The starting design was an 87-residue minibinder that laid its β-strands against a largely helical face of its target, a UPF0033 domain-containing protein from Oceanospirillaceae. All structures and binding changes described here are computational predictions, not laboratory observations.

Target sequence: MTSSLCHHPSPGLYSSPKTHKASVVSVQQEDKILDMTGVACPMPLLKTKLTLKGLDAGQILKVIATDSGSWRDIPKFVGNSSHRLVEQREDAGEYLFWIERGEG

Starting binder sequence: SEVVDFLVEFLKKYAGLKNLEVEPYEDEEENPYFLVEIKDPKATIAVASDDEEIIILARGLSDKILEKLEKELKEKFGVEVEVDRFD

A model of the two together, with the target as the first chain:
């Protein structure tokens, strides 16, 4: 069992980009965010299923996707599950889902 | 992956599928996922597995084929198997 000593310095010594963000305050609270932007179907759905399995009941997962199939696939999965779709929005080419982990 | 190898052989044998492409997909949590693309007839299968379960998402395969796949995966690997469709 060799753990090679990876050269482990954090890459944290590069300049931060200068950014000014205008944020719209979300009305939904979430416990975890799954960012699947740029990822083709069915991977946003697969990762949503898997990420929810790792959450406790009642926790909220926010999923961000850009694949148009996700707009139907994710709500369909949730509707056939013990999970609850709290909110679903489209915003600037992104599909947003807030899903409450069910018990099953 | 032993599960992916079995899946590929199953697809060749029972679906007559050719020109399969397998694409690994890893997340930050070190759980490997695989995408199997078939051109003719067109089908897509995503698979994730660990010691306790196998999860399959499929498009382009009949219910009969998926039921047989689920049964054979359960028999071969002795774990829980979930098979769902996606559009």
């Amino acid at each position: 069992m060799t753990s090679s000593l990876c050269h482990h310095p954090s890459p944290g010594l590069y300049s931060s980009p200068k950014t000014h963000k205008a944020s719209v305050v979300s009305v939904q609270q979430e416990d975890k965010i799954l960012d699947m932007t740029g990822v083709a179907c069915p991977m946003p759905l697969l990762k949503t299923k898997l990420t929810l399995k790792g959450l406790d009941a009642g926790q909220i997962l926010k999923v961000i996707a850009t694949d148009s199939g996700s707009w139907r696939d994710i709500p369909k999965f949730v509707g056939n599950s013990s999970h609850r779709l709290v909110e679903q929005r489209e915003d600037a080419g992104e599909y947003l889902f807030w899903i409450e982990r069910g018990e099953g | 992956s032993e599960v992916v190898d079995f899946l590929v052989e199953f697809l060749k044998k029972y679906a007559g599928l050719k020109n399969l492409e397998v694409e690994p997909y890893e997340d930050e949590e070190e759980n490997p996922y695989f995408l199997v693309e078939i051109k003719d007839p067109k089908a897509t299968i995503a698979v994730a597995s660990d010691d306790e379960e196998i999860i399959i998402l499929a498009r382009g395969l009949s219910d009969k084929i998926l039921e047989k796949l689920e049964k054979e995966l359960k028999e071969k690997f002795g774990v829980e198997v979930e098979v769902d469709r996606f559009d």

At the centre, the binder's Tyr33, Ala48, Ile55 and Leu57 covered a patch formed by the target's Leu45, Leu46 and Leu50 and neighbouring lysines. Tyr25 rested on the target's Val39 and Met43, and Phe86 on its Pro42. Around these, the binder's Asp27, Glu29, Glu53, Glu82 and Asp84 formed salt bridges with target lysines. Each new design was compared with the baseline, the best design up to that point. Substituted positions always belong to the binder.

With lysine in place of Glu29 and tryptophan in place of Ile55, the predicted interface was poorer than the baseline's. The charge reversal removed a loop's salt bridge to the target's Lys32. Trp55 lay against the target's Lys49 instead of Leu50 and Lys53, while the binder's Leu57 lost touch with Lys49. Either substitution could have been responsible.

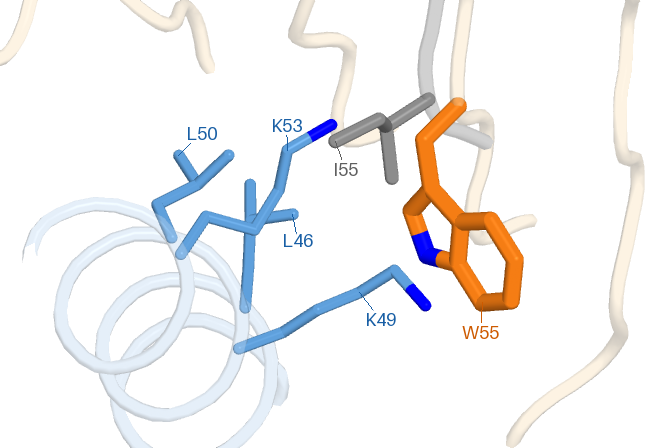
Tryptophan in place of Ile55, with the old side chain in gray, the new in orange, and the target's Leu46, Lys49, Leu50 and Lys53 in blue. Only one of the repeated predictions is pictured each time, with dashes for its possible hydrogen bonds; the text follows the consensus of the predictions, so the two can differ.

Introducing glutamine in place of Glu82 and serine in place of Phe86 was predicted to weaken binding greatly, and no reliable complex emerged. Glu82 had paired with the target's Lys49 and Lys53, and Phe86 had covered its Pro42. Charge and nonpolar surface were removed together, so their costs could not be separated.

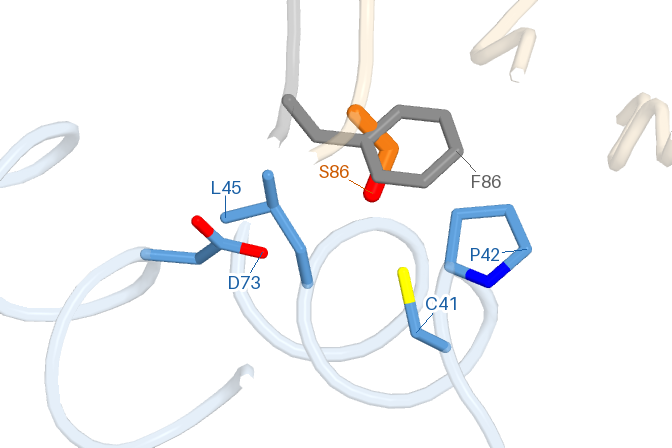
Serine in place of Phe86, with the target's Cys41, Pro42, Leu45 and Asp73.

Given leucine in place of Val47, the binder was expected to be an essentially unchanged partner. Valine had made no consistent contact, and leucine only grazed the target's Leu46. Strand side chains alternate between faces, so this neighbour of Ala48 probably pointed mostly away.

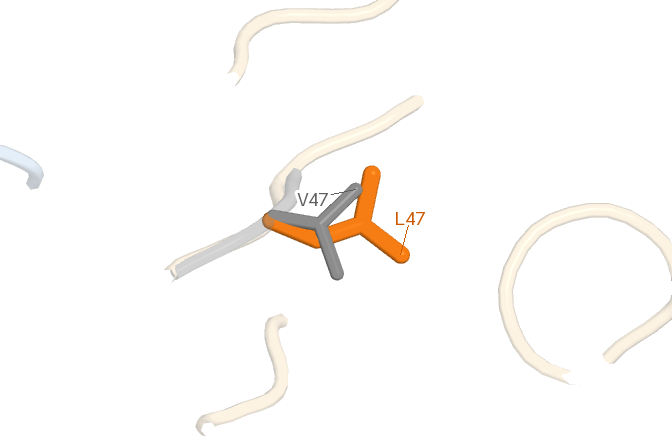
Leucine in place of Val47, with the old binder laid onto the new pose and no target residue near enough to draw.

The design with tryptophan in place of Leu57 was predicted to bind far less avidly than the baseline. Leucine had nestled among the target's Leu45, Leu46 and Lys49, whereas tryptophan gave no trustworthy pose. Its fused rings were probably too bulky for the site.

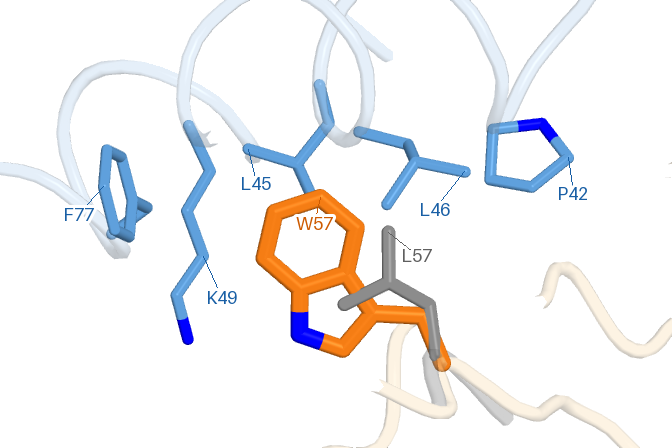
Tryptophan in place of Leu57, with the target's Pro42, Leu45, Leu46, Lys49 and Phe77.

When the binder took on leucine in place of Thr44 and isoleucine in place of Leu57, computed binding hardly changed. Leu44 settled against the target's Pro42, which threonine had only brushed, and Ile57 kept leucine's partners. The extra contact brought no net gain.

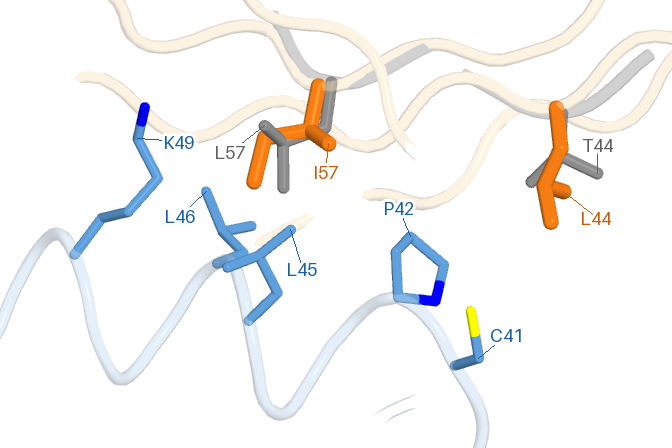
Leucine in place of Thr44 and isoleucine in place of Leu57, with the target's Pro42, Leu45, Leu46 and Lys49.

Leucine in place of Phe86 gave a modelled interface inferior to the baseline's. Both side chains met the target's Pro42, so the contacts alone did not explain the loss. Aromatic faces stack well on proline rings, which leucine may have imitated poorly.

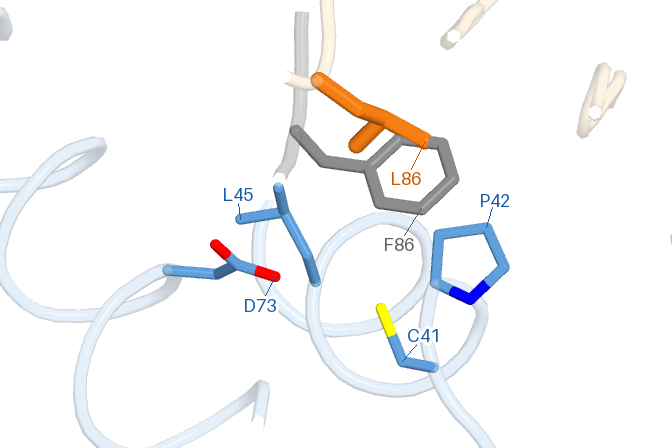
Leucine in place of Phe86, with the target's Cys41, Pro42, Leu45 and Asp73.

Introducing phenylalanine in place of Glu82 was predicted to weaken binding. The salt bridges to the target's Lys49 and Lys53 vanished, and the ring found no stable partner. The binder's Asp50 picked up Lys53, but its Asp84 and Leu57 lost Lys49, and its Ile55 lost the target's Leu50. A large hydrophobe apparently unsettled this charged edge.

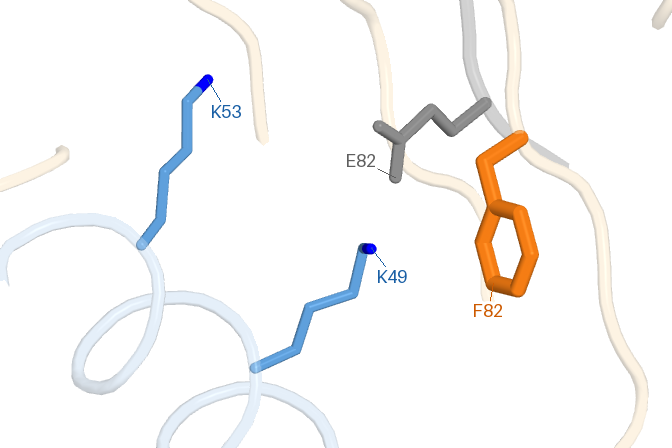
Phenylalanine in place of Glu82, with the target's Lys49 and Lys53.

With leucine in place of both Ala48 and Arg59, the binder was expected to be a much looser partner. Ala48 had touched the target's Leu46, while Arg59 had only skimmed its Cys41. The variant could not be placed with confidence, leaving the cause unresolved.

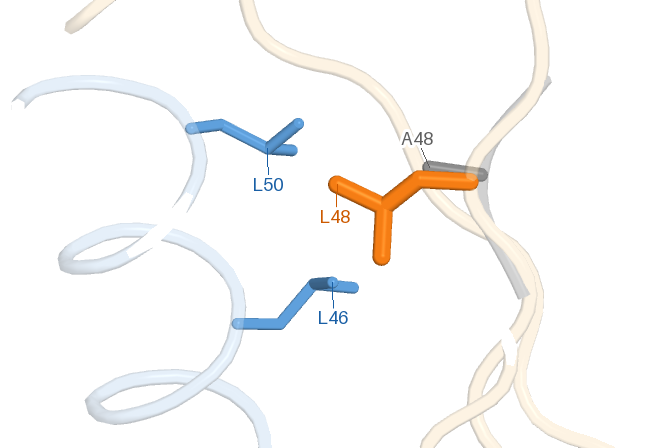
Leucine in place of Ala48, laid onto the earlier design's pose, with the target's Leu46 and Leu50.

The design with valine in place of Thr44 and glycine in place of Leu57 was predicted to bind far less avidly, and had no dependable pose. Thr44 had been marginal, whereas glycine removed the side chain lying on the target's Leu45, Leu46 and Lys49 and is also a poor strand former. It was the likelier cause, though untested alone.

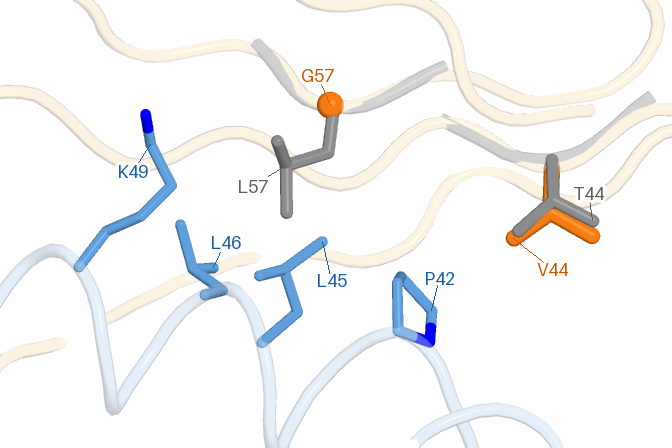
Valine in place of Thr44 and glycine in place of Leu57, laid onto the earlier design's pose, with the target's Pro42, Leu45, Leu46 and Lys49.

Taking on glutamine in place of Glu82 and isoleucine in place of Asp87 left computed binding about the same. Gln82 gave up the salt bridges and scarcely reached the target's Lys49. Asp87 had sat near the like-charged target residue Asp73, whereas Ile87 made a backbone hydrogen bond to it and leaned on the target's Arg72. A gain may have offset a loss, or both may have been small.

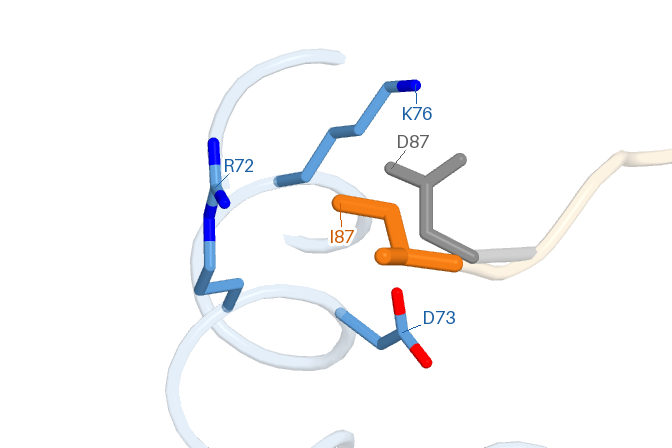
Isoleucine in place of Asp87, with the target's Arg72, Asp73 and Lys76.

With glutamine in place of Glu53 and phenylalanine in place of Leu57, the predicted interface surpassed the baseline's. Gln53 stayed against the target's Lys53 without the salt bridge. Phe57 kept leucine's partners and also reached the target's Phe77, while the binder's Glu82 packed against Lys49. The ring plausibly filled the site better, although the substitutions came as a pair. Both entered the baseline.

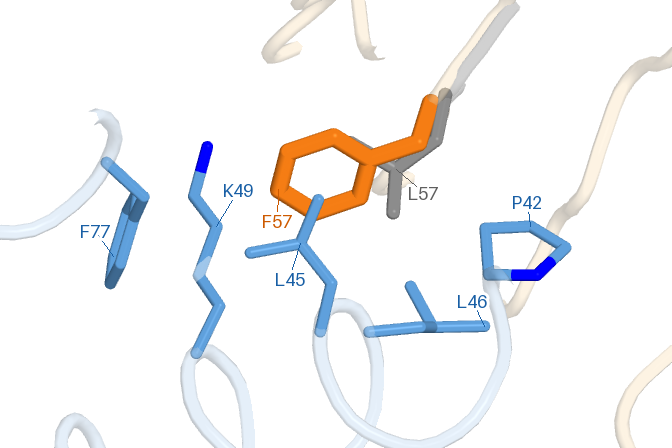
Phenylalanine in place of Leu57, with the target's Pro42, Leu45, Leu46, Lys49 and Phe77.

Introducing isoleucine in place of Phe57 was predicted to weaken binding. It still met the target's Leu45, Leu46 and Lys49 but fell short of Phe77, and the binder's Glu82 no longer packed on Lys49. This single substitution supported a preference for the phenyl ring.

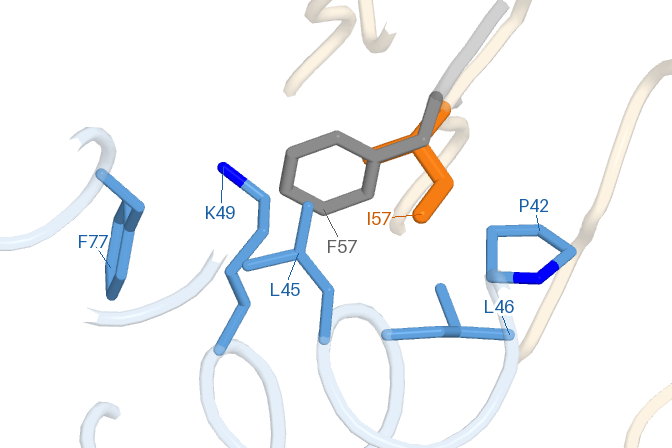
Isoleucine in place of Phe57, with the target's Pro42, Leu45, Leu46, Lys49 and Phe77.

Threonine in place of Ile55 was expected to leave the target with an equally good partner. Thr55 kept the target's Leu46, Lys49 and Leu50 but released Lys53, to which the binder's Gln53 now hydrogen bonded instead of packing. Phe57 slipped off the target's Phe77 without net cost. A smaller β-branched residue seemed sufficient, so Ile55 was dispensable, though it stayed in the baseline.

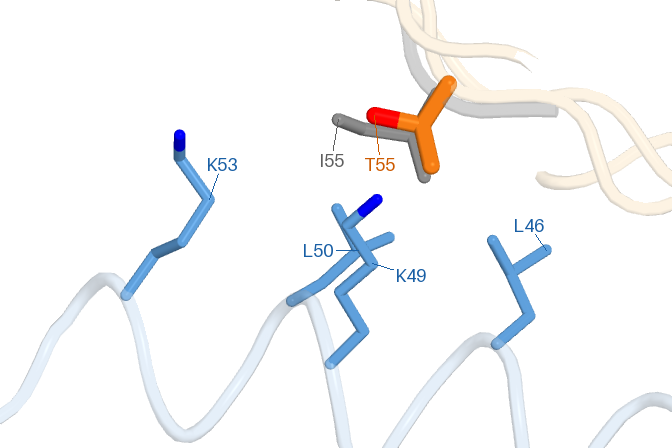
Threonine in place of Ile55, with the target's Leu46, Lys49, Leu50 and Lys53.

The design with glutamate in place of Gln53 was predicted to bind about as avidly as the baseline. The salt bridge to the target's Lys53 returned without benefit, perhaps because exposed ion pairs compete with water. This pointed to Phe57 as the source of the earlier gain.

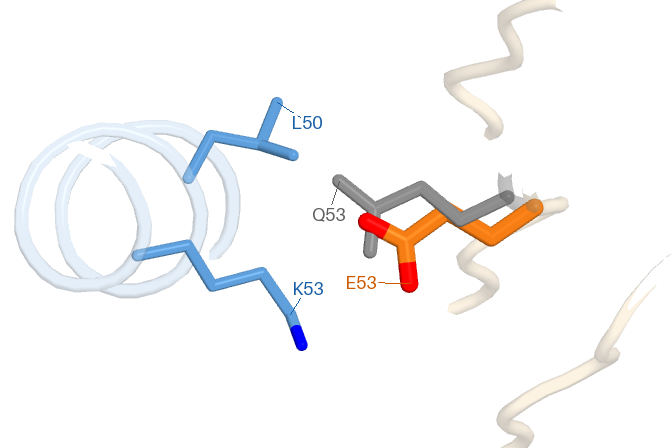
Glutamate in place of Gln53, with the target's Leu50 and Lys53.

When the binder took on arginine in place of Glu82, computed binding fell sharply, and no credible pose remained. A positive charge now occupied the position that had bridged to the target's Lys49 and Lys53, making repulsion the likely explanation.

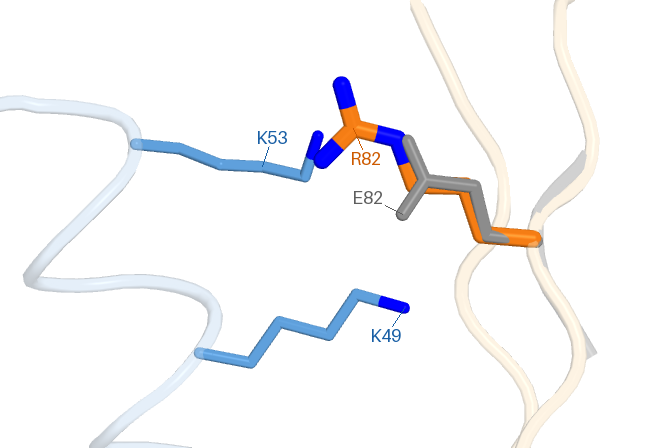
Arginine in place of Glu82, laid onto the earlier design's pose, with the target's Lys49 and Lys53.

Phenylalanine in place of Ala48 gave a better modelled interface than the baseline's. Alanine had reached only the target's Leu46, while the ring covered Leu50 too, and the binder's Tyr25 gained contact with the target's Lys47. The methyl group had apparently left hydrophobic surface unused. Phe48 joined the baseline.

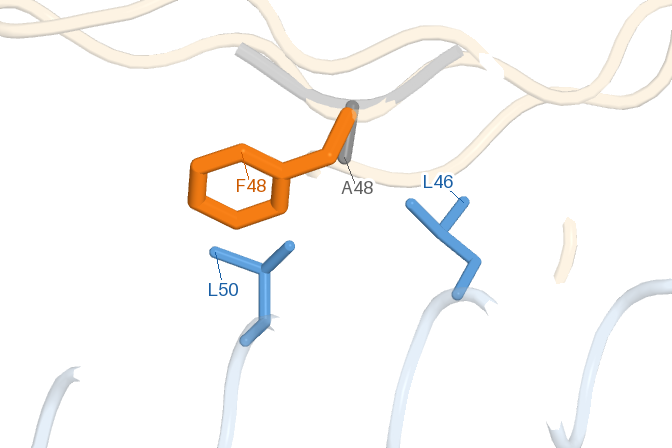
Phenylalanine in place of Ala48, with the target's Leu46 and Leu50.

Introducing leucine in place of Phe48 and glutamate in place of Arg59 was predicted to weaken binding severely, with no convincing pose. The ring over the target's Leu46 and Leu50 was gone, while Arg59 had held no lasting contact. Both designs containing Leu48 had also replaced Arg59, so an indirect role for the arginine remained possible.

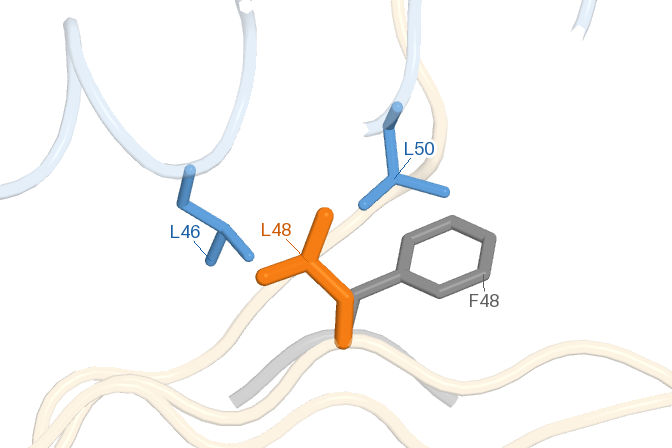
Leucine in place of Phe48, laid onto the earlier design's pose, with the target's Leu46 and Leu50.

With isoleucine in place of Asp27 and tryptophan in place of Phe57, the binder was expected to be a far looser partner, and its placement became uncertain. Asp27 had paired with the target's Lys47, but Trp57 alone had already produced a similar collapse, so crowding beside the target's Leu45 and Leu46 could have sufficed.

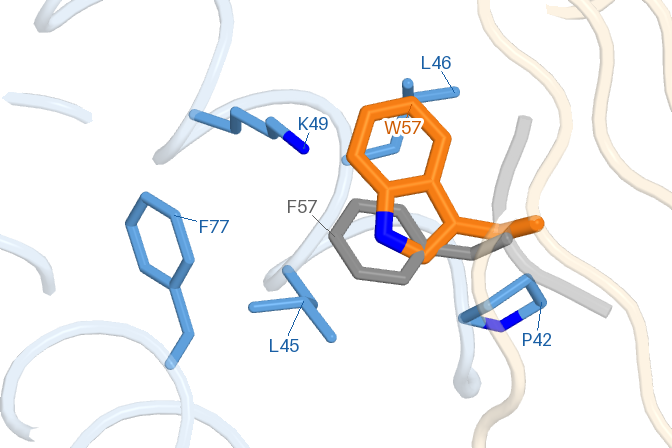
Tryptophan in place of Phe57, with the target's Pro42, Leu45, Leu46, Lys49 and Phe77.

The design with valine in place of Ile55 was predicted to bind more avidly than the baseline. Valine kept the target's Leu46, Lys49 and Leu50. The binder's Gln53 gained a hydrogen bond to the target's Lys53, while Asp27 lost its salt bridge to the target's Lys47. The contacts did not clearly explain the gain, but a compact nonpolar residue may have fitted better near Phe48 and Phe57. Val55 was kept.

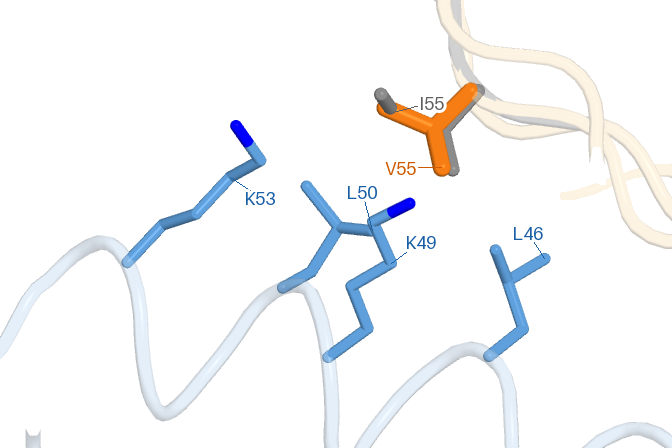
Valine in place of Ile55, with the target's Leu46, Lys49, Leu50 and Lys53.

That design, carrying Phe48, Gln53, Val55 and Phe57, was the best overall. Its interface was confidently modelled, and its predicted binding was far better than the starting design's.

Final binder sequence: SEVVDFLVEFLKKYAGLKNLEVEPYEDEEENPYFLVEIKDPKATIAVFSDDEQIVIFARGLSDKILEKLEKELKEKFGVEVEVDRFD

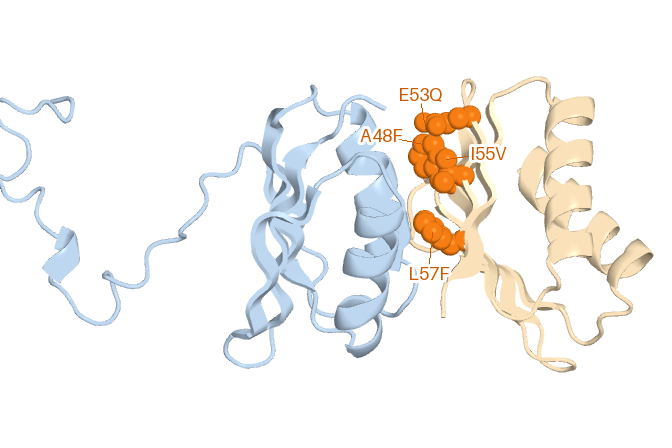
The final complex, with the target pale blue, the binder pale orange, and side chains that differ from the start as orange spheres.

Against this target, the predictions favored well-fitted nonpolar cover over its Leu45, Leu46 and Leu50: phenylalanine at binder positions 48 and 57, with a small β-branched residue, preferably valine, at 55. Phenylalanine at 86 suited the target's Pro42 better than leucine did. The binder's Tyr25 and Tyr33, never varied, covered the region around the target's Met43.

At the rim, the predictions favored keeping Glu82 which, together with the untested Asp84, paired with the target's Lys49. Glutamine at 82 was tolerated alongside Ile87, and binder position 53 accepted either glutamate or glutamine. They argued against arginine or phenylalanine at 82 and tryptophan at 57. Glycine at 57, serine at 86, tryptophan at 55 and leucine at 48 were also suspect, although each was tried only alongside another substitution.